A tyrosine set between two arginines marks this site on a protein adenylyltransferase from Methanopyri. It belongs to a helix rich in aromatic side chains, near a glycine-containing loop and a cluster of acidic residues. The binder is a helical miniprotein of 63 residues. Every structure and binding effect described here is computed, and none has been measured.

Target: MSRGDVPDWYVKYLRRRYRLFLEYVRRWRYWVRRIAEVIRERVDPRAEVIVFGSVVKGRATGGSDVDVLVVTERARELRPHEVAGIVEEELDLPEDHPFEFHLTTPEGFETRWRRFLDEYERVG

Starting binder: MESPAYIRRRIRRRILRLLFLVFYLYLDRGKISEDELNKAIRAFYQFDKDHGFFFKHDDDDDE

The binder's first helix spans the target's Y18, F21 and acidic cluster, while its second and third helices meet the region around target Y10. Each variant is made from the incumbent, the best design up to that point, and compared with it. Changes always refer to the binder.

## Variant 1: L16I, R17K, L27V

Binder L16 rests against target D96 and L27 against Y18, while binder R17 forms salt bridges with target D65 and E100. Predicted binding is essentially unchanged, and the starting design remains the incumbent. I16 keeps its contact and V27 loses its own. K17 preserves the salt bridges, suggesting that lysine can supply the charge this site favors.

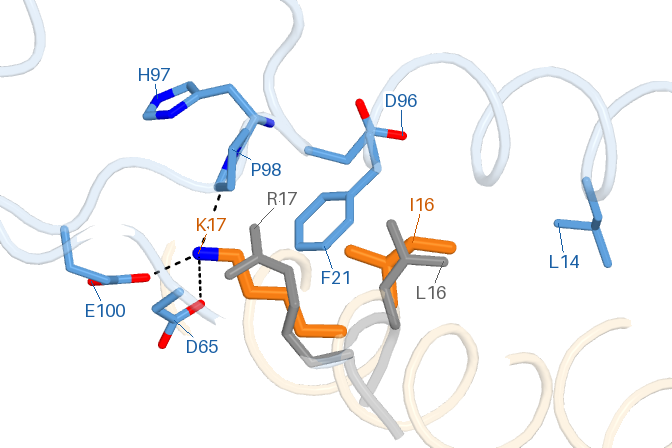
Binder changes R17K and L16I near target F21, D65, D96 and E100, with old side chains gray, new ones orange and target residues blue. Only one of the repeated predictions is pictured each time, with dashes for its possible hydrogen bonds; the discussion ignores those that don't recur across predictions.

## Variant 2: Y6F, R9Y, Y24R, F55Y

Binder Y6 touches target H81, R9 pairs with E88 and E95, Y24 covers Y18, T61 and G62, and F55 meets W9, Y10 and Y13. The modelled interaction gets weaker. F6 holds its place, but binder Y9 forms no salt bridges, R24 retains only G62, and Y55 disengages. Lost charge pairing and lost aromatic contact could both contribute.

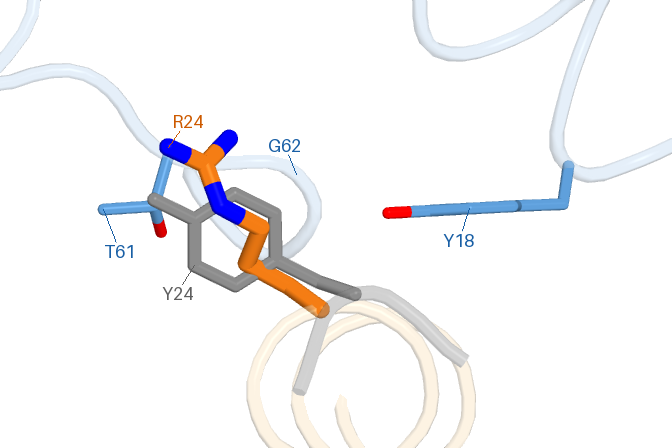
Y24R beside target Y18, T61 and G62.

## Variant 3: R9K, Y24Q, N38T

Besides altering binder R9 and Y24, with their acidic and aromatic partners, this variant replaces N38, which hydrogen-bonds to target M1 and R3. Predicted affinity decreases. K9 bridges only to target E88, and T38 gives up the hydrogen bonds. Q24 bonds to the backbone of target G62 but leaves Y18, perhaps a poor trade for a ring.

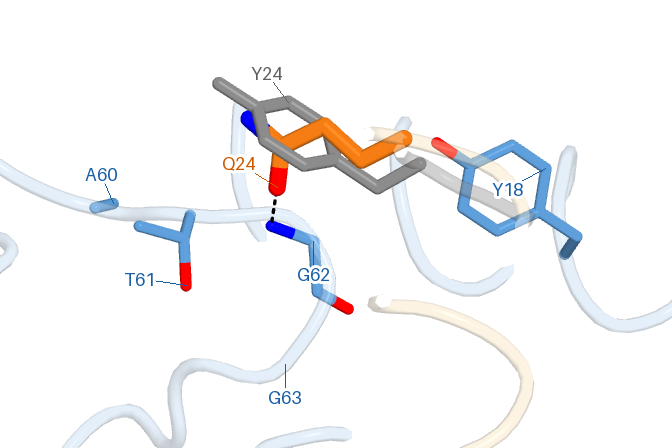
Y24Q with target Y18 and the loop from A60 to G63.

## Variant 4: M1K, L16M, F54Y

Binder M1 lies against target R79, L16 against D96, and F54 grazes Y13. Predicted binding stays about level, so the incumbent stands. M16 still meets target D96, Y54 finds W9, and K1 only brushes H81. These positions appear tolerant.

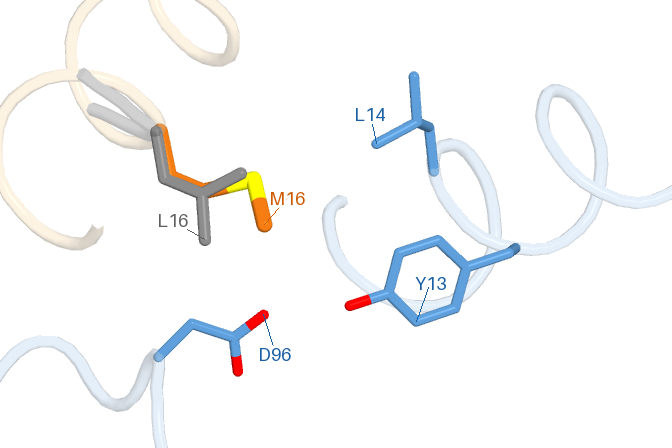
L16M near target Y13, L14 and D96.

## Variant 5: R9E, Y24N, F44R

Binder R9 engages target E88 and E95, Y24 spans Y18 and the glycine loop, and F44 contacts Y10 and L14. The modelled interaction gets much weaker. E9 places a negative charge beside target E95, a likely repulsion. N24 keeps only G62, and R44, although it hydrogen-bonds to target Y10, brings charge against hydrophobic L14.

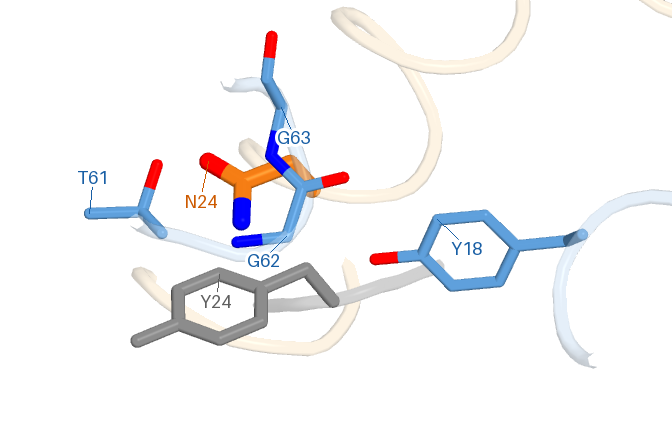
Y24N beside target Y18, T61, G62 and G63.

## Variant 6: R17P, N38A, F55Y

Binder R17 bridges to target D65 and E100, N38 bonds to the target's N-terminus, and F55 sits among W9, Y10 and Y13. Predicted binding is reduced. P17 loses the salt bridges, and proline, lacking an amide hydrogen, may also strain the helix. A38 retains only target R3, and Y55 again drops out of contact.

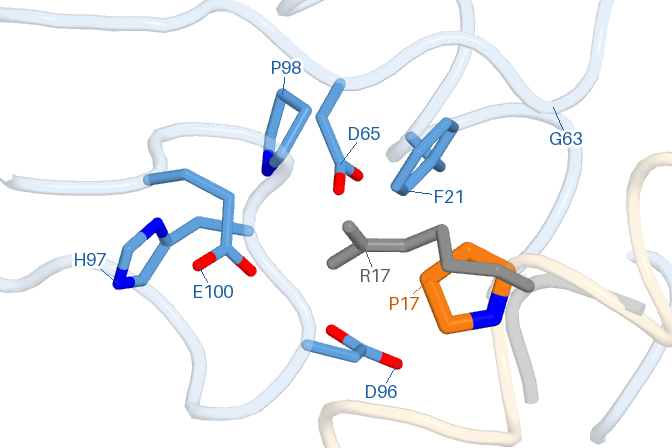
R17P near target F21, D65, D96 and E100.

## Variant 7: F20Y, L27E, F44V, H57E

Binder F20 nestles among target R17, Y18 and F21, L27 touches Y18, F44 meets Y10 and L14, and H57 has no steady partner. Predicted affinity increases, and this variant becomes the incumbent. Y20 keeps the ring contacts while adding a hydrogen bond to target D96, and E27 forms a salt bridge with target R15. V44 and E57 make only glancing contact. The new polar pairs plausibly explain the gain, though neither is tested alone.

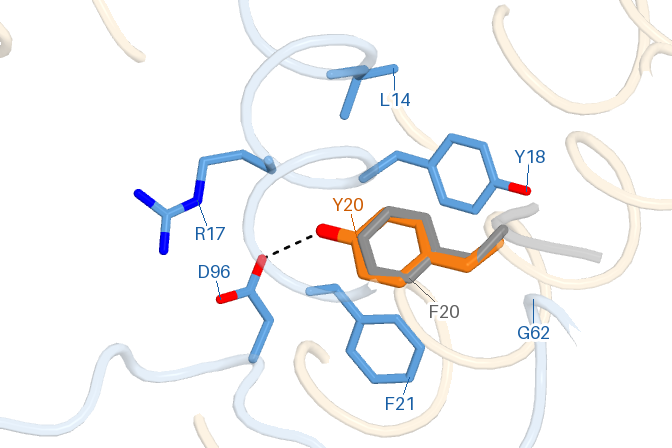
F20Y among target R17, Y18, F21 and D96.

## Variant 8: N38Q, I41A, Y45H

In the new incumbent, binder N38 touches target S2 and R3, I41 touches R3, and Y45 lies across D5, V6, P7 and Y10. Predicted affinity decreases sharply. Q38 and A41 scarcely reach the target, and H45 keeps only P7 and Y10. Together they probably leave the second helix too little nonpolar surface against the target.

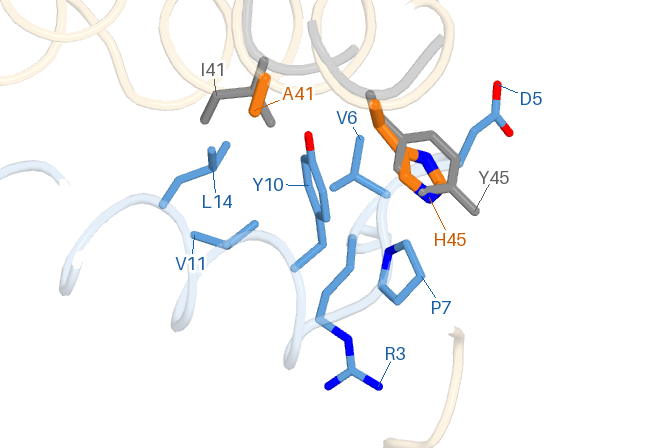
Y45H and I41A near target R3, V6, P7 and Y10.

## Variant 9: R9Y, R13S, R17S, K56Y

Binder R13 and R17 both pair with target E100, and R17 also with D65, whereas R9 and K56 merely skim E95 and W9. The modelled interaction weakens. Binder Y9 settles against target E95 and Y56 finds no partner. The serines, short and neutral, leave the acidic cluster without those salt bridges, the likeliest cost.

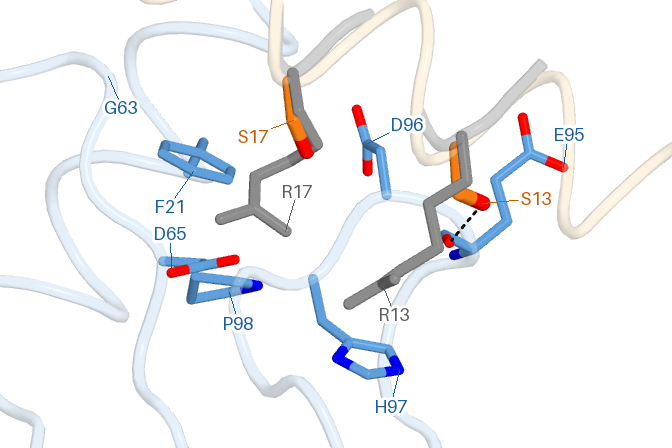
R17S and R13S facing target F21, D65, E95 and D96.

## Variant 10: R13K, R17N, F23L, D48F

Binder R13 and R17 engage the acidic cluster, F23 contacts target L14 and Y18, and D48 hydrogen-bonds to Y10. Predicted binding is reduced. K13 still pairs with target E100, but N17 keeps only F21, L23 loses L14, and F48 cannot make the hydrogen bond. Any of these losses may matter.

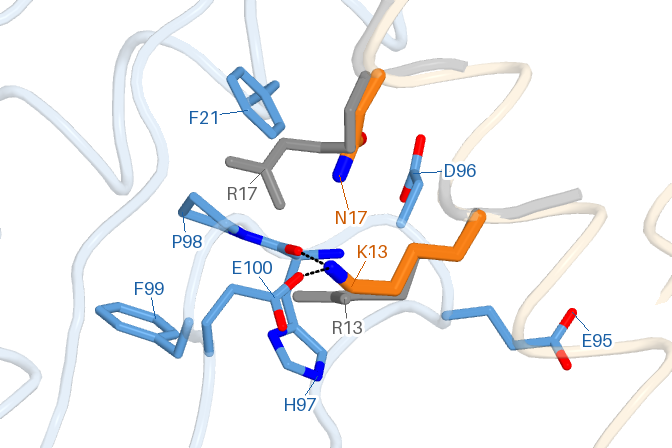
R13K and R17N near target F21, D96, H97 and E100.

## Variant 11: R10Y, L21I, E63N

Binder R10 has no steady contact, L21 touches target G63, and E63 grazes target R16. Predicted affinity hardly moves, and the incumbent stays. I21 keeps its contact, while binder Y10 and N63 have no lasting partners, so the interface is much as before.

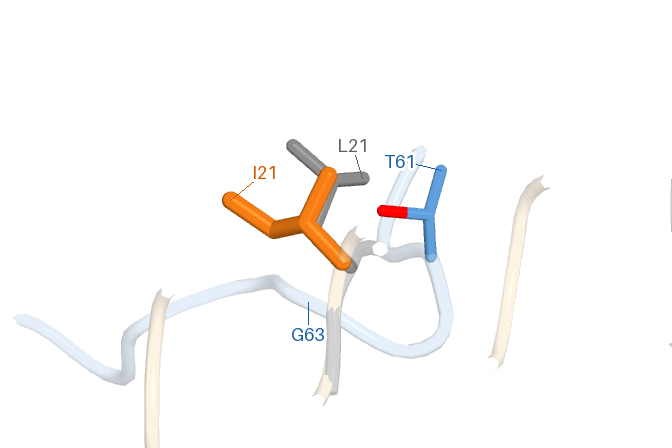
L21I beside target T61 and G63.

## Variant 12: Y6A, R13K, F55P, E63Q

Binder Y6 meets target H81, and R13 bonds to E100 and the nearby backbone. F55 is now free of the target, and E63 nearly so. The modelled interaction is about as strong as before, leaving the incumbent in place. P55 gains target W9 and Y13, A6 and Q63 are disengaged, and K13 only brushes E95. The bonds of binder R13 may matter less than they appear to, unless the proline compensates.

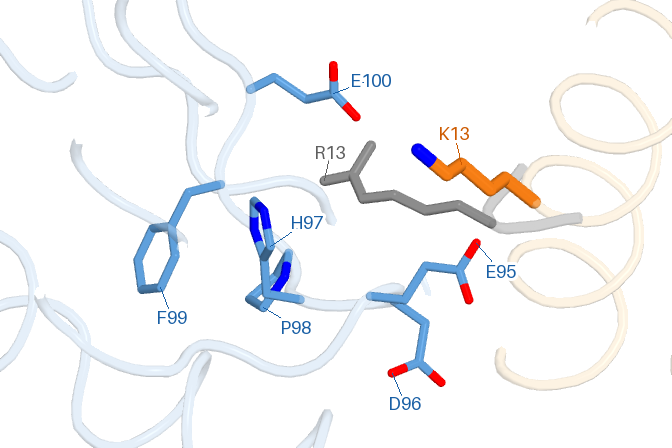
R13K near target E95, H97, F99 and E100.

## Variant 13: Y6E, R12A, R17E, Y20N

Binder Y6 touches target H81, R12 bonds to Y13 and E95, R17 to D65 and E100, and Y20 to D96 from its aromatic niche. Predicted binding is greatly reduced. The binder shifts on the target: E6 and A12 lose contact, E17 moves to target T61, and N20 loses D96. Reversing a charge that faces acids, while removing a central ring, probably unseats the helix.

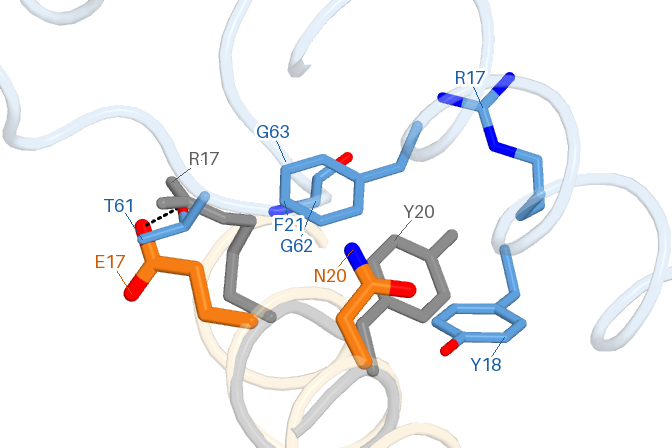
Y20N and R17E near target Y18, F21, T61 and G62, with the old binder laid onto the new pose.

## Variant 14: R42K, Y45W, F55V

Binder R42 touches target R3 and V6, Y45 covers D5, V6, P7 and Y10, and F55 lacks a partner. No clear change in predicted affinity follows, and the incumbent is retained. K42 keeps target V6, and V55 reaches Y13. W45 preserves most of the tyrosine's contacts and adds W9, suggesting that either large ring serves.

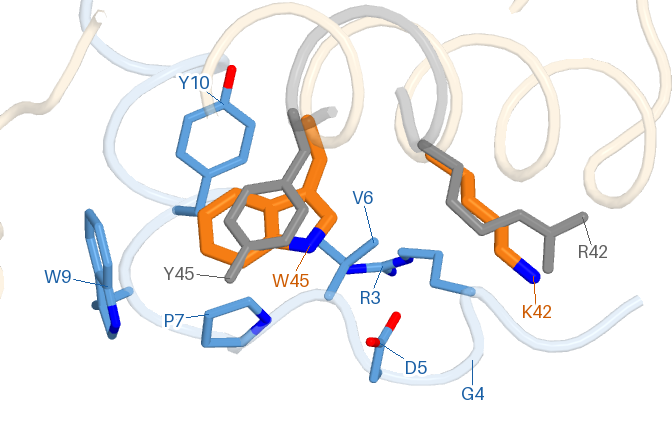
Y45W and R42K near target V6, P7, W9 and Y10.

## Variant 15: Y24W, N38M, F54L

In the incumbent, binder Y24 touches target T61 and G62, N38 touches S2 and R3, and F54 touches W9. The modelled interaction gets stronger, making this the new incumbent. W24 spans both the glycine loop and target Y18, M38 reaches M1, R3 and V11, and L54 meets Y10. Binder E27 also gains a salt bridge with target R19. Broader nonpolar contact is a plausible cause, although the changes cannot be credited separately.

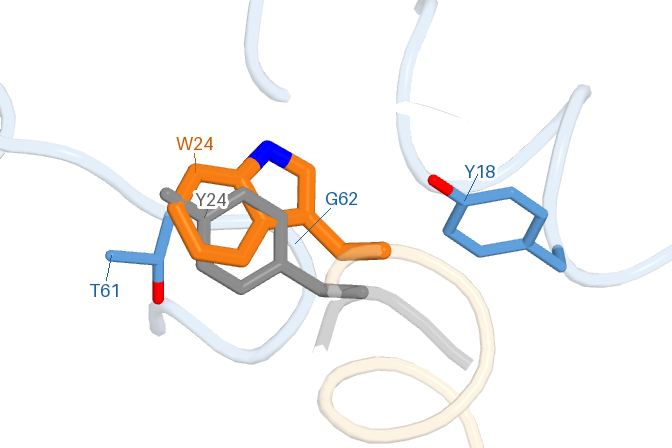
Y24W against target Y18, T61 and G62.

## Variant 16: Y6F, E27D, D48V

Binder Y6 now skims target H81, E27 pairs with R15 and R19, and D48 hydrogen-bonds to Y10. Predicted affinity decreases. F6 sits closer to H81, but the shorter D27 reaches only R15, and V48 loses the hydrogen bond. Both the length of one acid and the presence of the other may count.

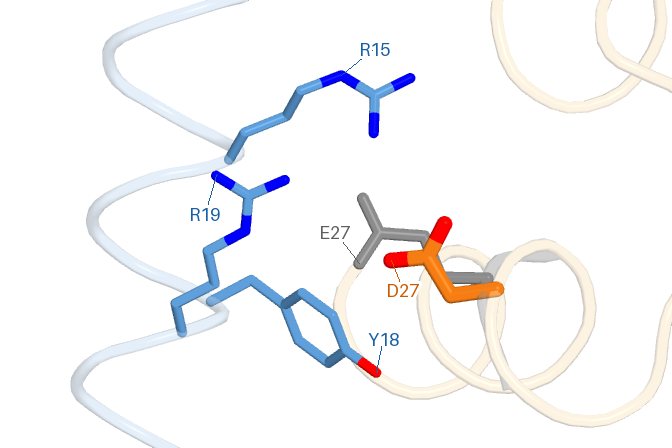
E27D near target R15, Y18 and R19.

## Variant 17: R13K, E27K, Y45H, D48S

Binder R13 pairs with target E100 and E27 with R15 and R19, while Y45 and D48 both engage Y10. Predicted binding falls steeply. K13 and S48 make only faint contact, and H45 keeps the tyrosine's partners. K27 loses its salt bridges and brings positive charge toward the target's arginines. That reversal is a likelier culprit than R13K, which variant 12 tolerates.

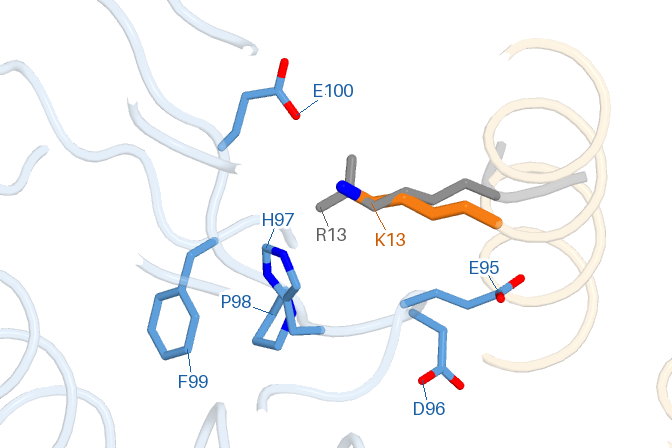
R13K near target E95, H97, F99 and E100.

## Variant 18: Y6R, R17M, E27N, Y45R

Binder Y6 grazes target H81, R17 bridges to D65, E27 to R15 and R19, and Y45 covers V6, P7 and Y10. The modelled interaction gets weaker. R6 gains bonds to target H81 and E88, but neutral M17 and N27 form no salt bridges, and R45 loses V6. The new contacts seem insufficient to offset these losses.

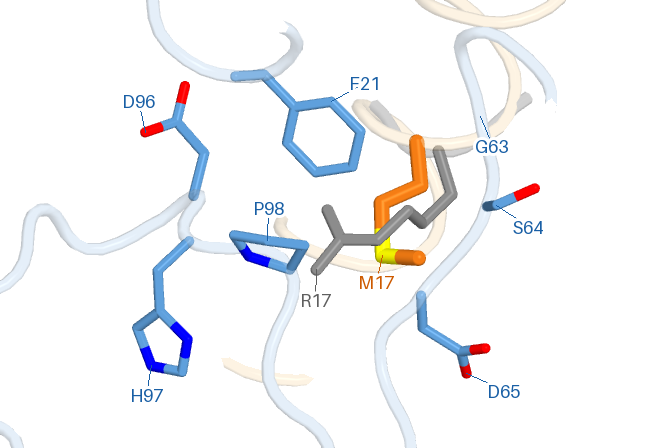
R17M near target F21, D65, D96 and H97.

## Variant 19: R13M, E34S, D58N

Binder R13 bonds to target E100 and the backbone of H97 and F99, E34 touches M1, and D58 has no partner. Predicted binding is effectively unchanged, so the incumbent holds. M13 lies against target E95 and D96, while S34 and N58 make no steady contact. Charge at binder position 13 thus appears dispensable.

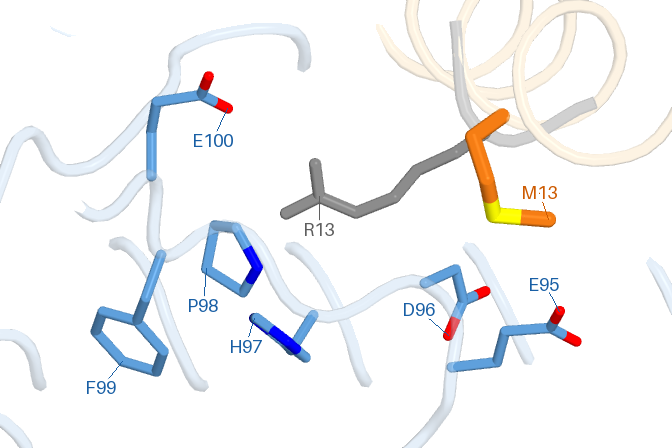
R13M near target E95, D96 and E100.

## The resulting design

The best design overall is variant 15, which carries F20Y, L27E, F44V and H57E from variant 7 together with Y24W, N38M and F54L. Its predicted binding is much improved over the start, and its interface is modelled with confidence.

Final binder: MESPAYIRRRIRRRILRLLYLVFWLYEDRGKISEDELMKAIRAVYQFDKDHGFLFKEDDDDDE

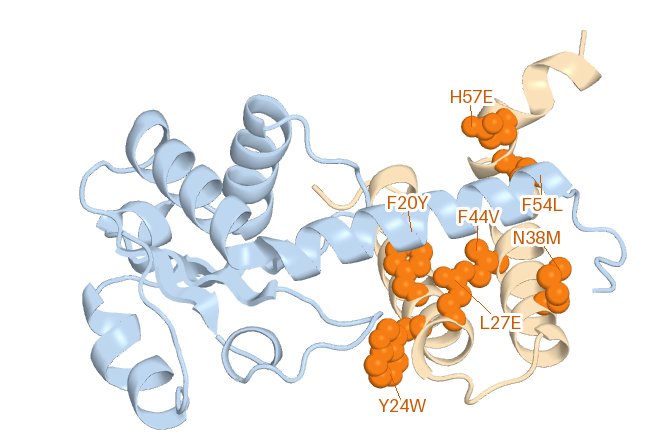
The final complex, with the target pale blue, the binder pale orange and side chains that differ from the start as orange spheres.

## What the predictions favor

Along the binder's first helix, the predictions favor aromatic side chains between opposite charges. Position 17 suits arginine or lysine facing target D65, and position 27 suits glutamate, long enough to reach target R15 and R19. Between them, tyrosine at 20, phenylalanine at 23 and tryptophan at 24 surround target Y18, with the tyrosine also bonding to D96. Arginine at 9 is worth keeping, since every variant replacing it has weaker predicted binding, whereas position 13 is more forgiving.

On the second helix, they favor methionine at 38 and isoleucine at 41 against target V11, a large ring at 45 over V6, P7 and Y10, and aspartate at 48 to bond with Y10.

The choices to avoid are acids at binder positions 9 and 17, neutral residues at 17, lysine at 27, non-aromatic polar residues at 20 and 24, and smaller side chains at 41 and 45. Because every variant combines several changes, each of these preferences remains an inference.